# Shaping a minibinder for a stress-response A/B barrel protein

The target is a stress-response A/B barrel domain-containing protein from Sulfoacidibacillus, possibly a single domain of the full protein. Its binding site is mostly helical surface, bordered by a few strand and loop residues.

Target sequence: MVEHVVLIKWKADVSEAEKQHLLESLKALRDQIEGIQELRVGHNFSARSLGYDAGLVVTFADVESLSSYGPHPLHQKVAVRLNQAADLLALDFHPL

Starting binder, 91 residues: GEVEIKVVILEYDPAFDDYFVLIIEKDDPNKVRAAFIPKHVAEELAEKGEGAEIVYEGGKISSPLLSEEAIEILNKAIEYGEENREKLYAV

Predicted starting complex, target first:
Amino acid sequence: MVEHVVLIKWKADVSEAEKQHLLESLKALRDQIEGIQELRVGHNFSARSLGYDAGLVVTFADVESLSSYGPHPLHQKVAVRLNQAADLLALDFHPL
Amino acid sequence: GEVEIKVVILEYDPAFDDYFVLIIEKDDPNKVRAAFIPKHVAEELAEKGEGAEIVYEGGKISSPLLSEEAIEILNKAIEYGEENREKLYAV
Repeated sequence: MVEHVVLIKWKADVSEAEKQHLLESLKALRDQIEGIQELRVGHNFSARSLGYDAGLVVTFADVESLSSYGPHPLHQKVAVRLNQAADLLALDFHPL
Repeated sequence: GEVEIKVVILEYDPAFDDYFVLIIEKDDPNKVRAAFIPKHVAEELAEKGEGAEIVYEGGKISSPLLSEEAIEILNKAIEYGEENREKLYAV
């Protein structure tokens, strides 16, 4: 089991409509890409997040599924726009 | 060496009036770059199809049949994809 975590900090010139569109596009990936066990995305509501505005958590069965997710065209479609709109921090872990 | 490029047009995005494409090197299909290109460039590529004879050499594309604007836009997309490959795969 692999947990893939991405923290999203929007750049100053990104509209609320674009933010919403990008988060919905991430949410839609659950049904578009094989190997995703769970996918959750949402807005940050906490003040302790060092300015990060949103978060994504994706659960994969194994590292191979995660490795296939990265280059997948439908993930890349969202990733290209997301990387232009936000500062991103990602980490991956095996649950203890 | 000189490498033949294929541009695969996948989806129109009405919010930005542009197209999502994959830029693929024919001799290394695992080396794929994702991009959004303007509608008029996508339409030019669709009209010319594989007859555009797009080749990649020395970090740049050329084509005898594509407009200079289309070539410039595709080269910018390739450069962005190369500069950001690791990050785009990791997020």

All structures and changes in binding described here are computed, not measured. Each design makes one or more swaps in the parent, the best design so far.

## Phe20Gln + Leu22Lys + Asn84Ser

True or false: Phe20Gln + Leu22Lys + Asn84Ser would favor binding. False; it is predicted to disfavor binding strongly.

In the parent, Phe20 rests against target Pro73, Gln76 and Lys77, Leu22 also meets that proline, and Asn84 grazes target Asn83. The variant cannot be placed reliably. Making two hydrophobic strand residues polar plausibly spoils their packing, though no swap is tested alone.

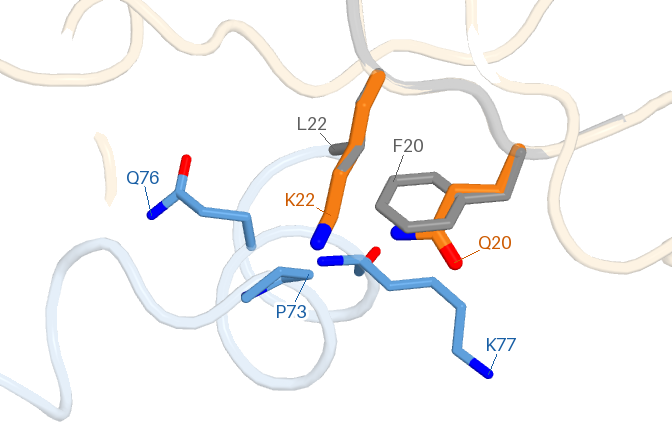
Phe20Gln and Leu22Lys are overlaid on the parent's pose near target Pro73, Gln76 and Lys77, with old side chains gray, new ones orange and target residues blue. Dashes in these pictures mark polar contacts in a single prediction; only those that persist from model to model count as bonds in the text.

## Tyr89Trp

Does Tyr89Trp make this a better binder? No, it is predicted to be about the same.

Binder Tyr89 lies against target Pro71 and Gln76, while tryptophan keeps only the proline. Binder Lys87 trades a hydrogen bond to target Asn83 for contact with target Leu88. A larger ring seems tolerated, but the parent stays.

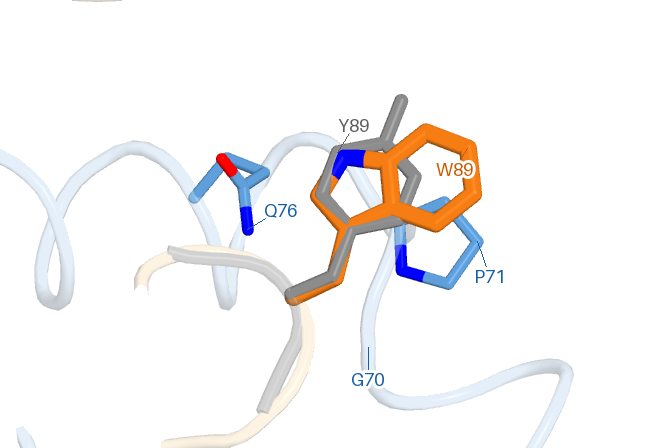
Tyr89Trp is shown beside target Gly70, Pro71 and Gln76.

## Tyr80Phe

What would Tyr80Phe do to target engagement? The prediction is weaker engagement.

On the binder's second helix, Tyr80 hydrogen-bonds to target Asn83. Phenylalanine lacks the hydroxyl and leans on target Gln84 instead, and binder Lys87 also lets go of Asn83. This suggests that the target's amide benefits from polar partners.

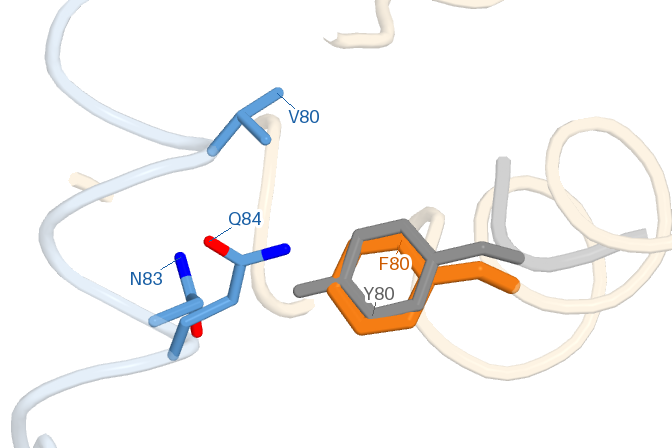
Tyr80Phe is shown with target Val80, Asn83 and Gln84.

## Asp13Thr + Asn84Ser

Is Asp13Thr + Asn84Ser an upgrade? No, a predicted downgrade.

Binder Asp13, on the first strand, forms a salt bridge with target Arg81 that neutral threonine cannot make. No dependable pose emerges. Since binder Asn84 hardly reaches the target, the lost charge is a likely cause, but the serine may contribute.

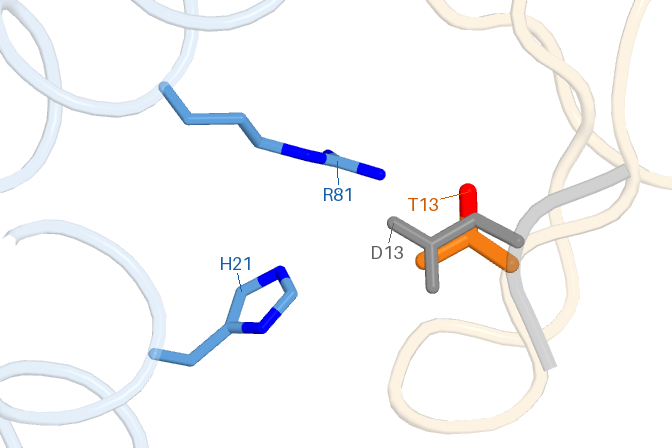
Asp13Thr is shown near target His21 and Arg81.

## Leu88Gln + Ala90Thr

Would the Leu88Gln + Ala90Thr variant lose grip on the target? Yes, its grip is expected to loosen.

Binder Leu88 nestles against target Ala79, Val80 and Asn83, and its backbone bonds to target Gln76. Glutamine only skims this largely nonpolar patch. Binder Thr90 gains a backbone bond to target His4 and contact with target Ala90, apparently too little to compensate.

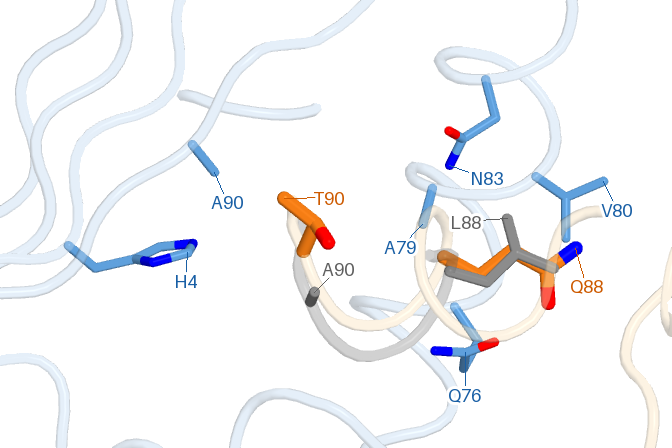
Leu88Gln and Ala90Thr are shown with target His4, Gln76, Ala79, Val80, Asn83 and Ala90.

## Phe20Leu

True or false: relative to the parent, Phe20Leu would favor binding. False; predicted binding is far worse.

Leucine keeps the position hydrophobic, yet the binder no longer docks convincingly. Covering target Pro73, Gln76 and Lys77 seems to take the broad, flat ring of phenylalanine.

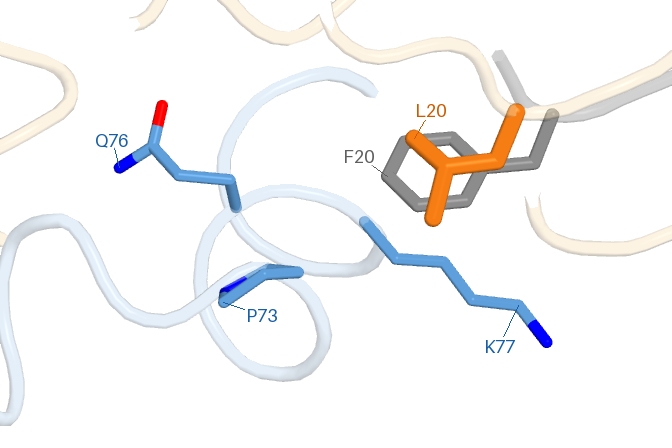
Phe20Leu is shown against target Pro73, Gln76 and Lys77.

## Phe36Tyr + Gly81Asn

Does Phe36Tyr + Gly81Asn make this a better binder? Yes, it is predicted to, and this design becomes the parent.

On the binder's third strand, Tyr36 keeps the ring's contact with target Val80 and Arg81 and adds a hydrogen bond to the backbone of target Lys77. The binder's tail also gains backbone bonds, including one to target Tyr69. Binder Asn81 makes no lasting contact, so the new hydroxyl is an appealing explanation, though the swaps are not separated.

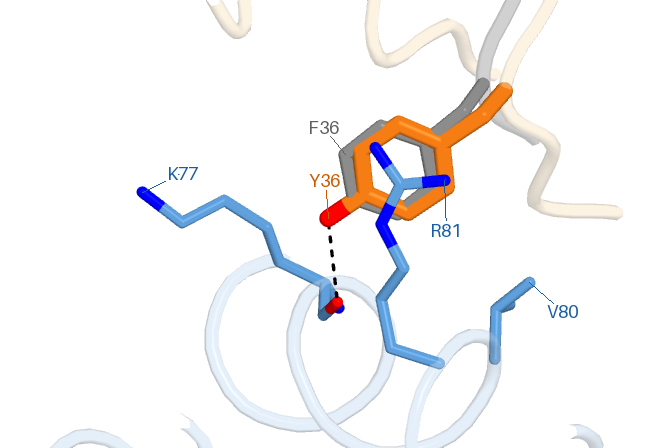
Phe36Tyr is shown with target Lys77, Val80 and Arg81.

## Asn84His

How would Asn84His affect target engagement? The prediction is essentially no change.

In this parent, Asn84 hydrogen-bonds to target Asn83, and histidine does likewise. One polar side chain appears to stand in for the other, and asparagine stays.

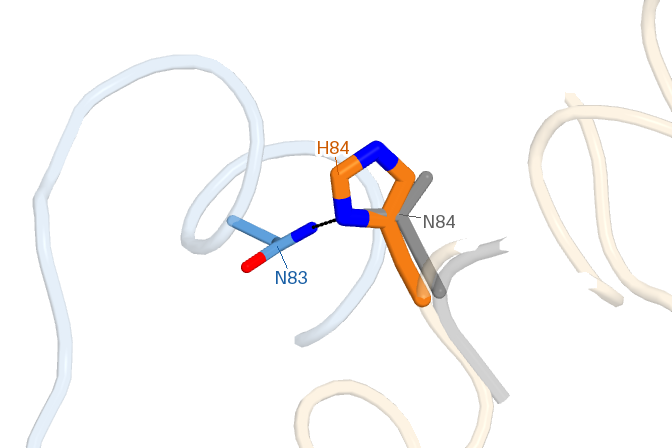
Asn84His is shown beside target Asn83.

## Phe20Glu

Is Phe20Glu an upgrade? No, a steep predicted downgrade.

Glutamate might seem a natural partner for target Lys77, but the variant finds no reliable pose. The parent's ring lies against that lysine and target Gln76, and a charge apparently cannot replace such packing.

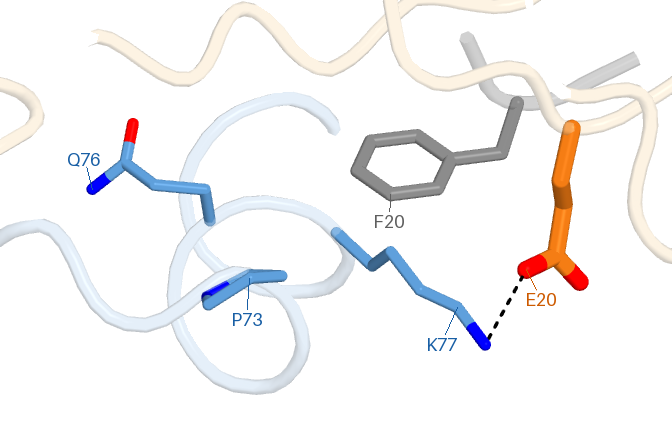
Phe20Glu is shown near target Pro73, Gln76 and Lys77.

## Glu11Trp + Tyr89Val + Val91Phe

Would Glu11Trp + Tyr89Val + Val91Phe loosen the binder's grip? No, its modelled grip stays about the same.

Binder Trp11 exchanges a salt bridge with target Lys77 for packing across target Pro73, Leu74 and Lys77. The smaller Val89 keeps target Gly70 but loses Pro71 and Gln76, while binder Phe91 leaves target Leu82 and reaches target Ala90. Gains and losses may cancel, and the parent is retained.

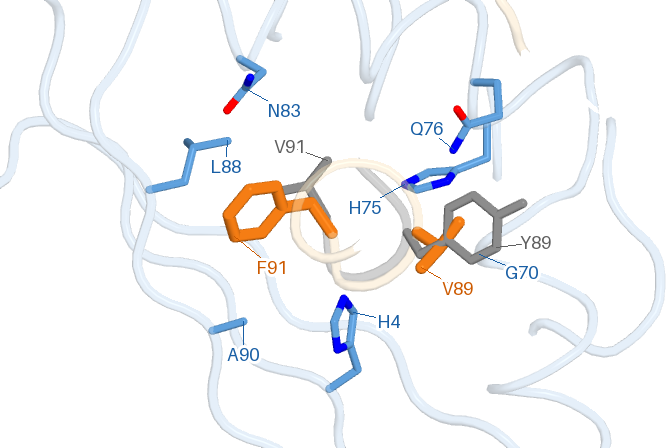
Val91Phe and Tyr89Val are shown with target His4, Gly70, His75, Gln76, Leu88 and Ala90.

## Asp18Gln

True or false: Asp18Gln would favor binding. True, according to the prediction, and the swap is carried forward.

On the binder's second strand, a salt bridge to target Arg81 becomes a hydrogen bond, and binder Val32 now meets target Pro71. Binder Asp13 already pairs with that arginine, so a longer, neutral partner may suit it better than a second acid. Some contacts with target Asn83 and His75 disappear, leaving the explanation uncertain.

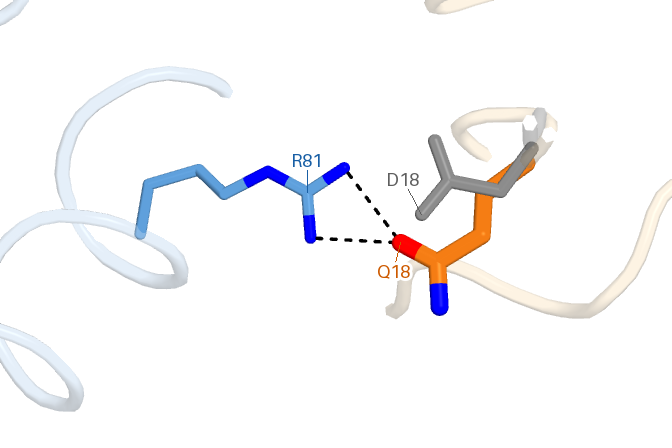
Asp18Gln is shown beside target Arg81.

## Phe16His + Phe20Arg + Tyr36Leu

Does Phe16His + Phe20Arg + Tyr36Leu make a better binder? No, a much worse one is predicted.

Three packing rings change together: Phe16 against target Glu18 and Arg81, Phe20 against target Gln76 and Lys77, and Tyr36 against target Val80 and Arg81. No trustworthy pose remains. Earlier designs suggest that losing Phe20 could be enough by itself.

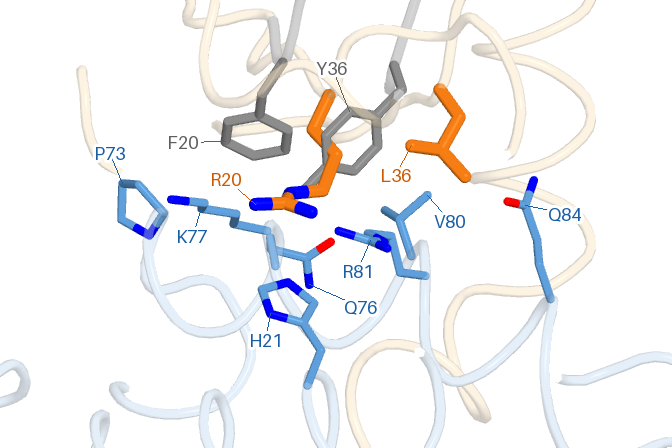
Phe20Arg and Tyr36Leu are shown with target residues including Gln76, Lys77, Val80 and Arg81.

## Glu11Trp + Ala15Phe + Val21Ile

What would Glu11Trp + Ala15Phe + Val21Ile mean for target engagement? Stronger engagement is predicted, making this the new parent.

Where binder Ala15 has no stable contact, Phe15 reaches from its loop to target Ala17, Glu18 and His21. Trp11 again covers target Pro73, Leu74 and Lys77, and binder Asp13 moves its salt bridge from target Arg81 to Lys77. Binder Ile21 stays off the interface. The added aromatic surface probably helps, although no single swap can take the credit.

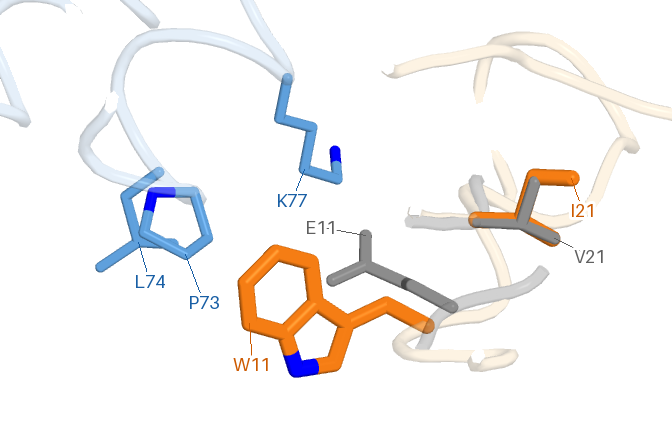
Glu11Trp and Val21Ile are shown with target Pro73, Leu74 and Lys77.

## Ala34Lys

Is Ala34Lys an upgrade? No, it is computed to be a large downgrade.

Binder Ala34, on the third strand, only brushes target Gln76 and Val80, yet with lysine the pose becomes uncertain. There is probably no room for a long, charged side chain so close to the target helix.

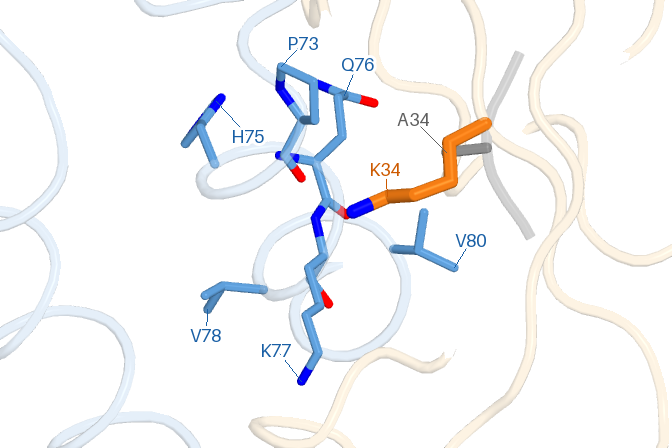
Ala34Lys is overlaid on the parent's pose near target Pro73, Gln76, Lys77 and Val80.

## Phe15Asn + Leu22Ile

If the Phe15Asn + Leu22Ile variant were made, would it lose grip? Yes, its grip is predicted to loosen.

Binder Asn15 gives up the ring's contacts with target Ala17, Glu18 and His21, and Ile22 only grazes target Pro73, where leucine packs. Binder Asp13 returns from target Lys77 to Arg81. Either loss of packing could account for the decline.

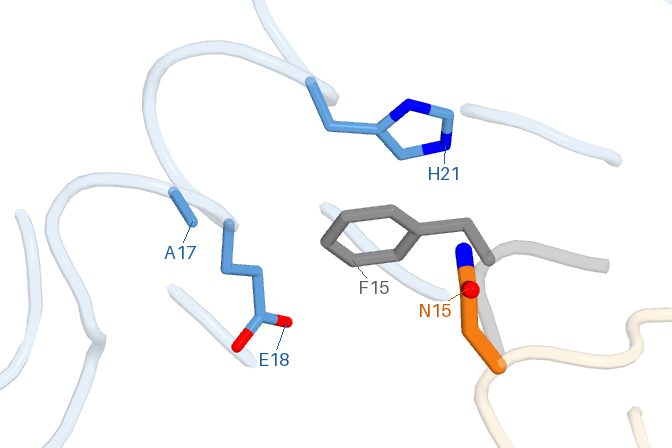
Phe15Asn is shown near target Ala17, Glu18 and His21.

## Phe15Leu + Tyr36His + Asn81Leu

True or false: Phe15Leu + Tyr36His + Asn81Leu would favor binding. False; it is expected to disfavor binding sharply.

The design shrinks the binder side chains facing target His21 and target Val80, and replaces Asn81, which lightly touches target Gln76. It cannot be docked with confidence. Weakening two packing sites at once is a plausible cause.

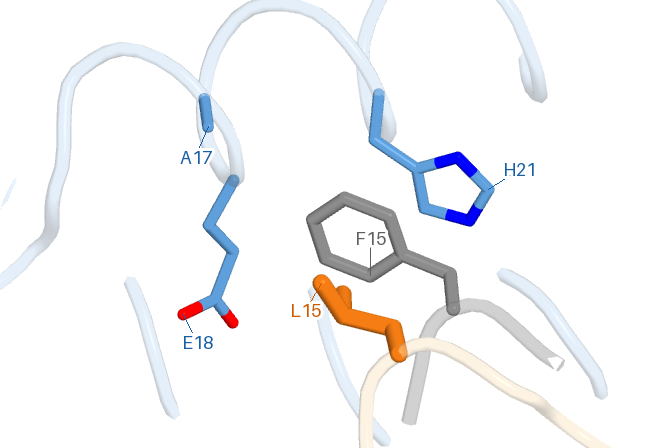
Phe15Leu is overlaid on the parent's pose beside target Ala17, Glu18 and His21.

## Leu10Tyr + Tyr89Phe

Does Leu10Tyr + Tyr89Phe improve the binder? No, the prediction is far worse.

Binder Tyr10 settles against target Pro73, which leucine hardly reaches, and Phe89 keeps tyrosine's contacts with target Gly70, Pro71 and Gln76. These contacts do not explain the drop.

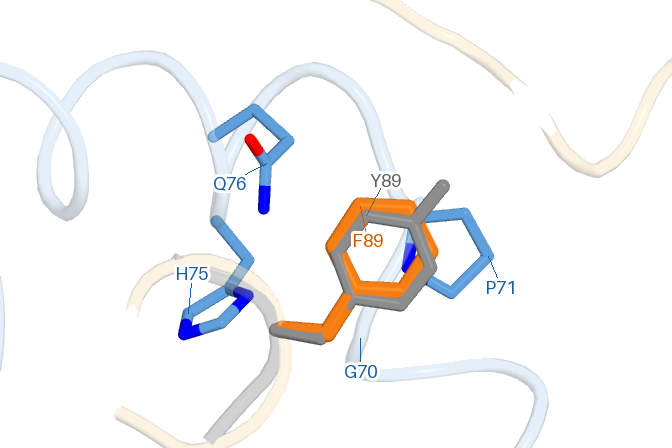
Tyr89Phe is shown with target Gly70, Pro71, His75 and Gln76.

## Leu88Met

How would Leu88Met change target engagement? Little or no change is expected.

Methionine keeps the backbone bond to target Gln76 and the packing against target Ala79, Val80 and Asn83, though binder Val91 slips off target Leu88. Together with the glutamine design, this suggests a preference for a nonpolar side chain. Leucine stays.

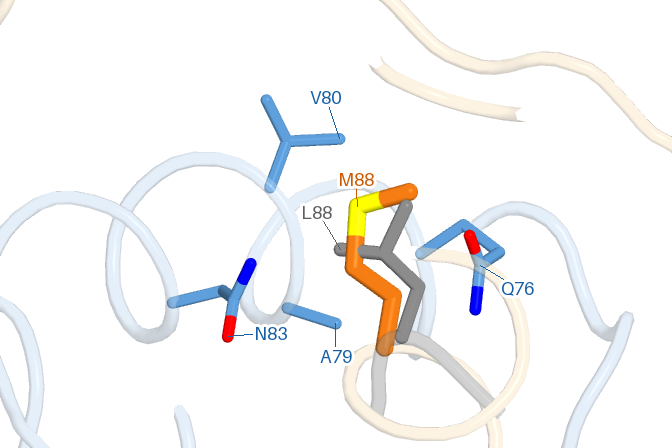
Leu88Met is shown against target Gln76, Ala79, Val80 and Asn83.

## Phe15Tyr + Phe20Leu

Is Phe15Tyr + Phe20Leu an upgrade? No, a severe predicted downgrade.

Binder Tyr15 no longer holds target Ala17, Glu18 and His21, while Leu20 keeps target Lys77 but loses Gln76. Phe20Leu is very damaging alone in an earlier parent, so the cost of the tyrosine is unclear.

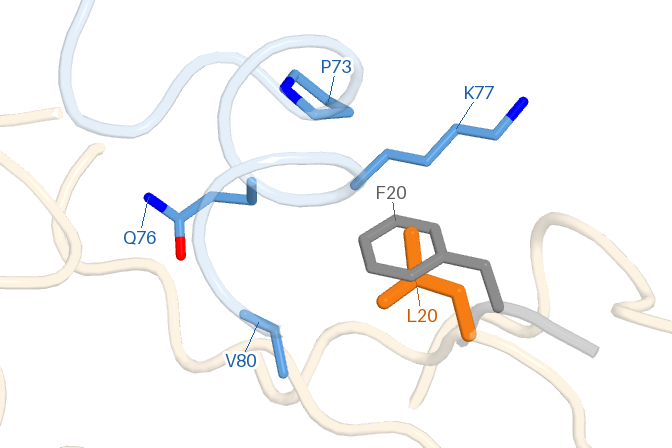
Phe20Leu is shown with target Pro73, Gln76, Lys77 and Val80.

## What this target wants from a binder

The best design carries Glu11Trp + Ala15Phe + Asp18Gln + Val21Ile + Phe36Tyr + Gly81Asn. It is predicted to bind far better than the start, with a confidently modelled interface.

Final sequence: GEVEIKVVILWYDPFFDQYFILIIEKDDPNKVRAAYIPKHVAEELAEKGEGAEIVYEGGKISSPLLSEEAIEILNKAIEYNEENREKLYAV

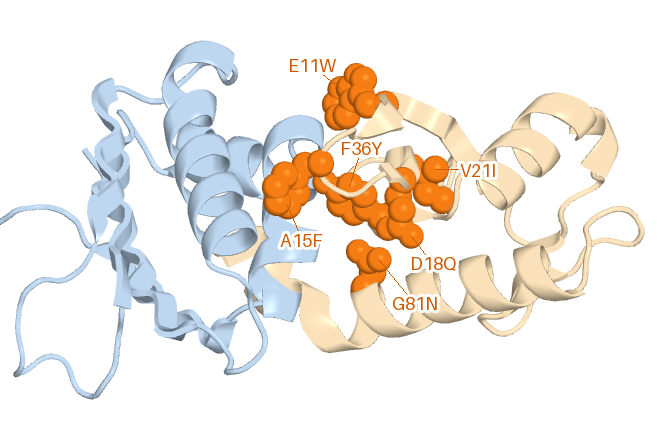
The final complex shows the target in pale blue and the binder in pale orange, with side chains that differ from the start as orange spheres.

The predictions favor aromatic side chains along the target helix from Pro73 to Gln84. Binder Phe20 has the strongest support, since every design replacing it fares far worse. Tyr36 supplies packing and a hydrogen bond, Trp11 covers the start of that helix, and Phe15 reaches a second helix at target His21, although each arrives with other swaps.

Around these rings, the predictions favor binder Gln18 beside target Arg81, acidic Asp13 within reach of target Lys77 or Arg81, and the Tyr80 hydroxyl near target Asn83. On the binder's second helix, position 84 accepts asparagine or histidine, position 88 leucine or methionine, and position 89 tyrosine or tryptophan.

They argue against replacing binder Phe20, crowding position 34 with lysine, or combining Leu10Tyr with Tyr89Phe. Designs with several swaps also caution, less directly, against shrinking the rings at binder positions 15 and 36 or making position 88 polar.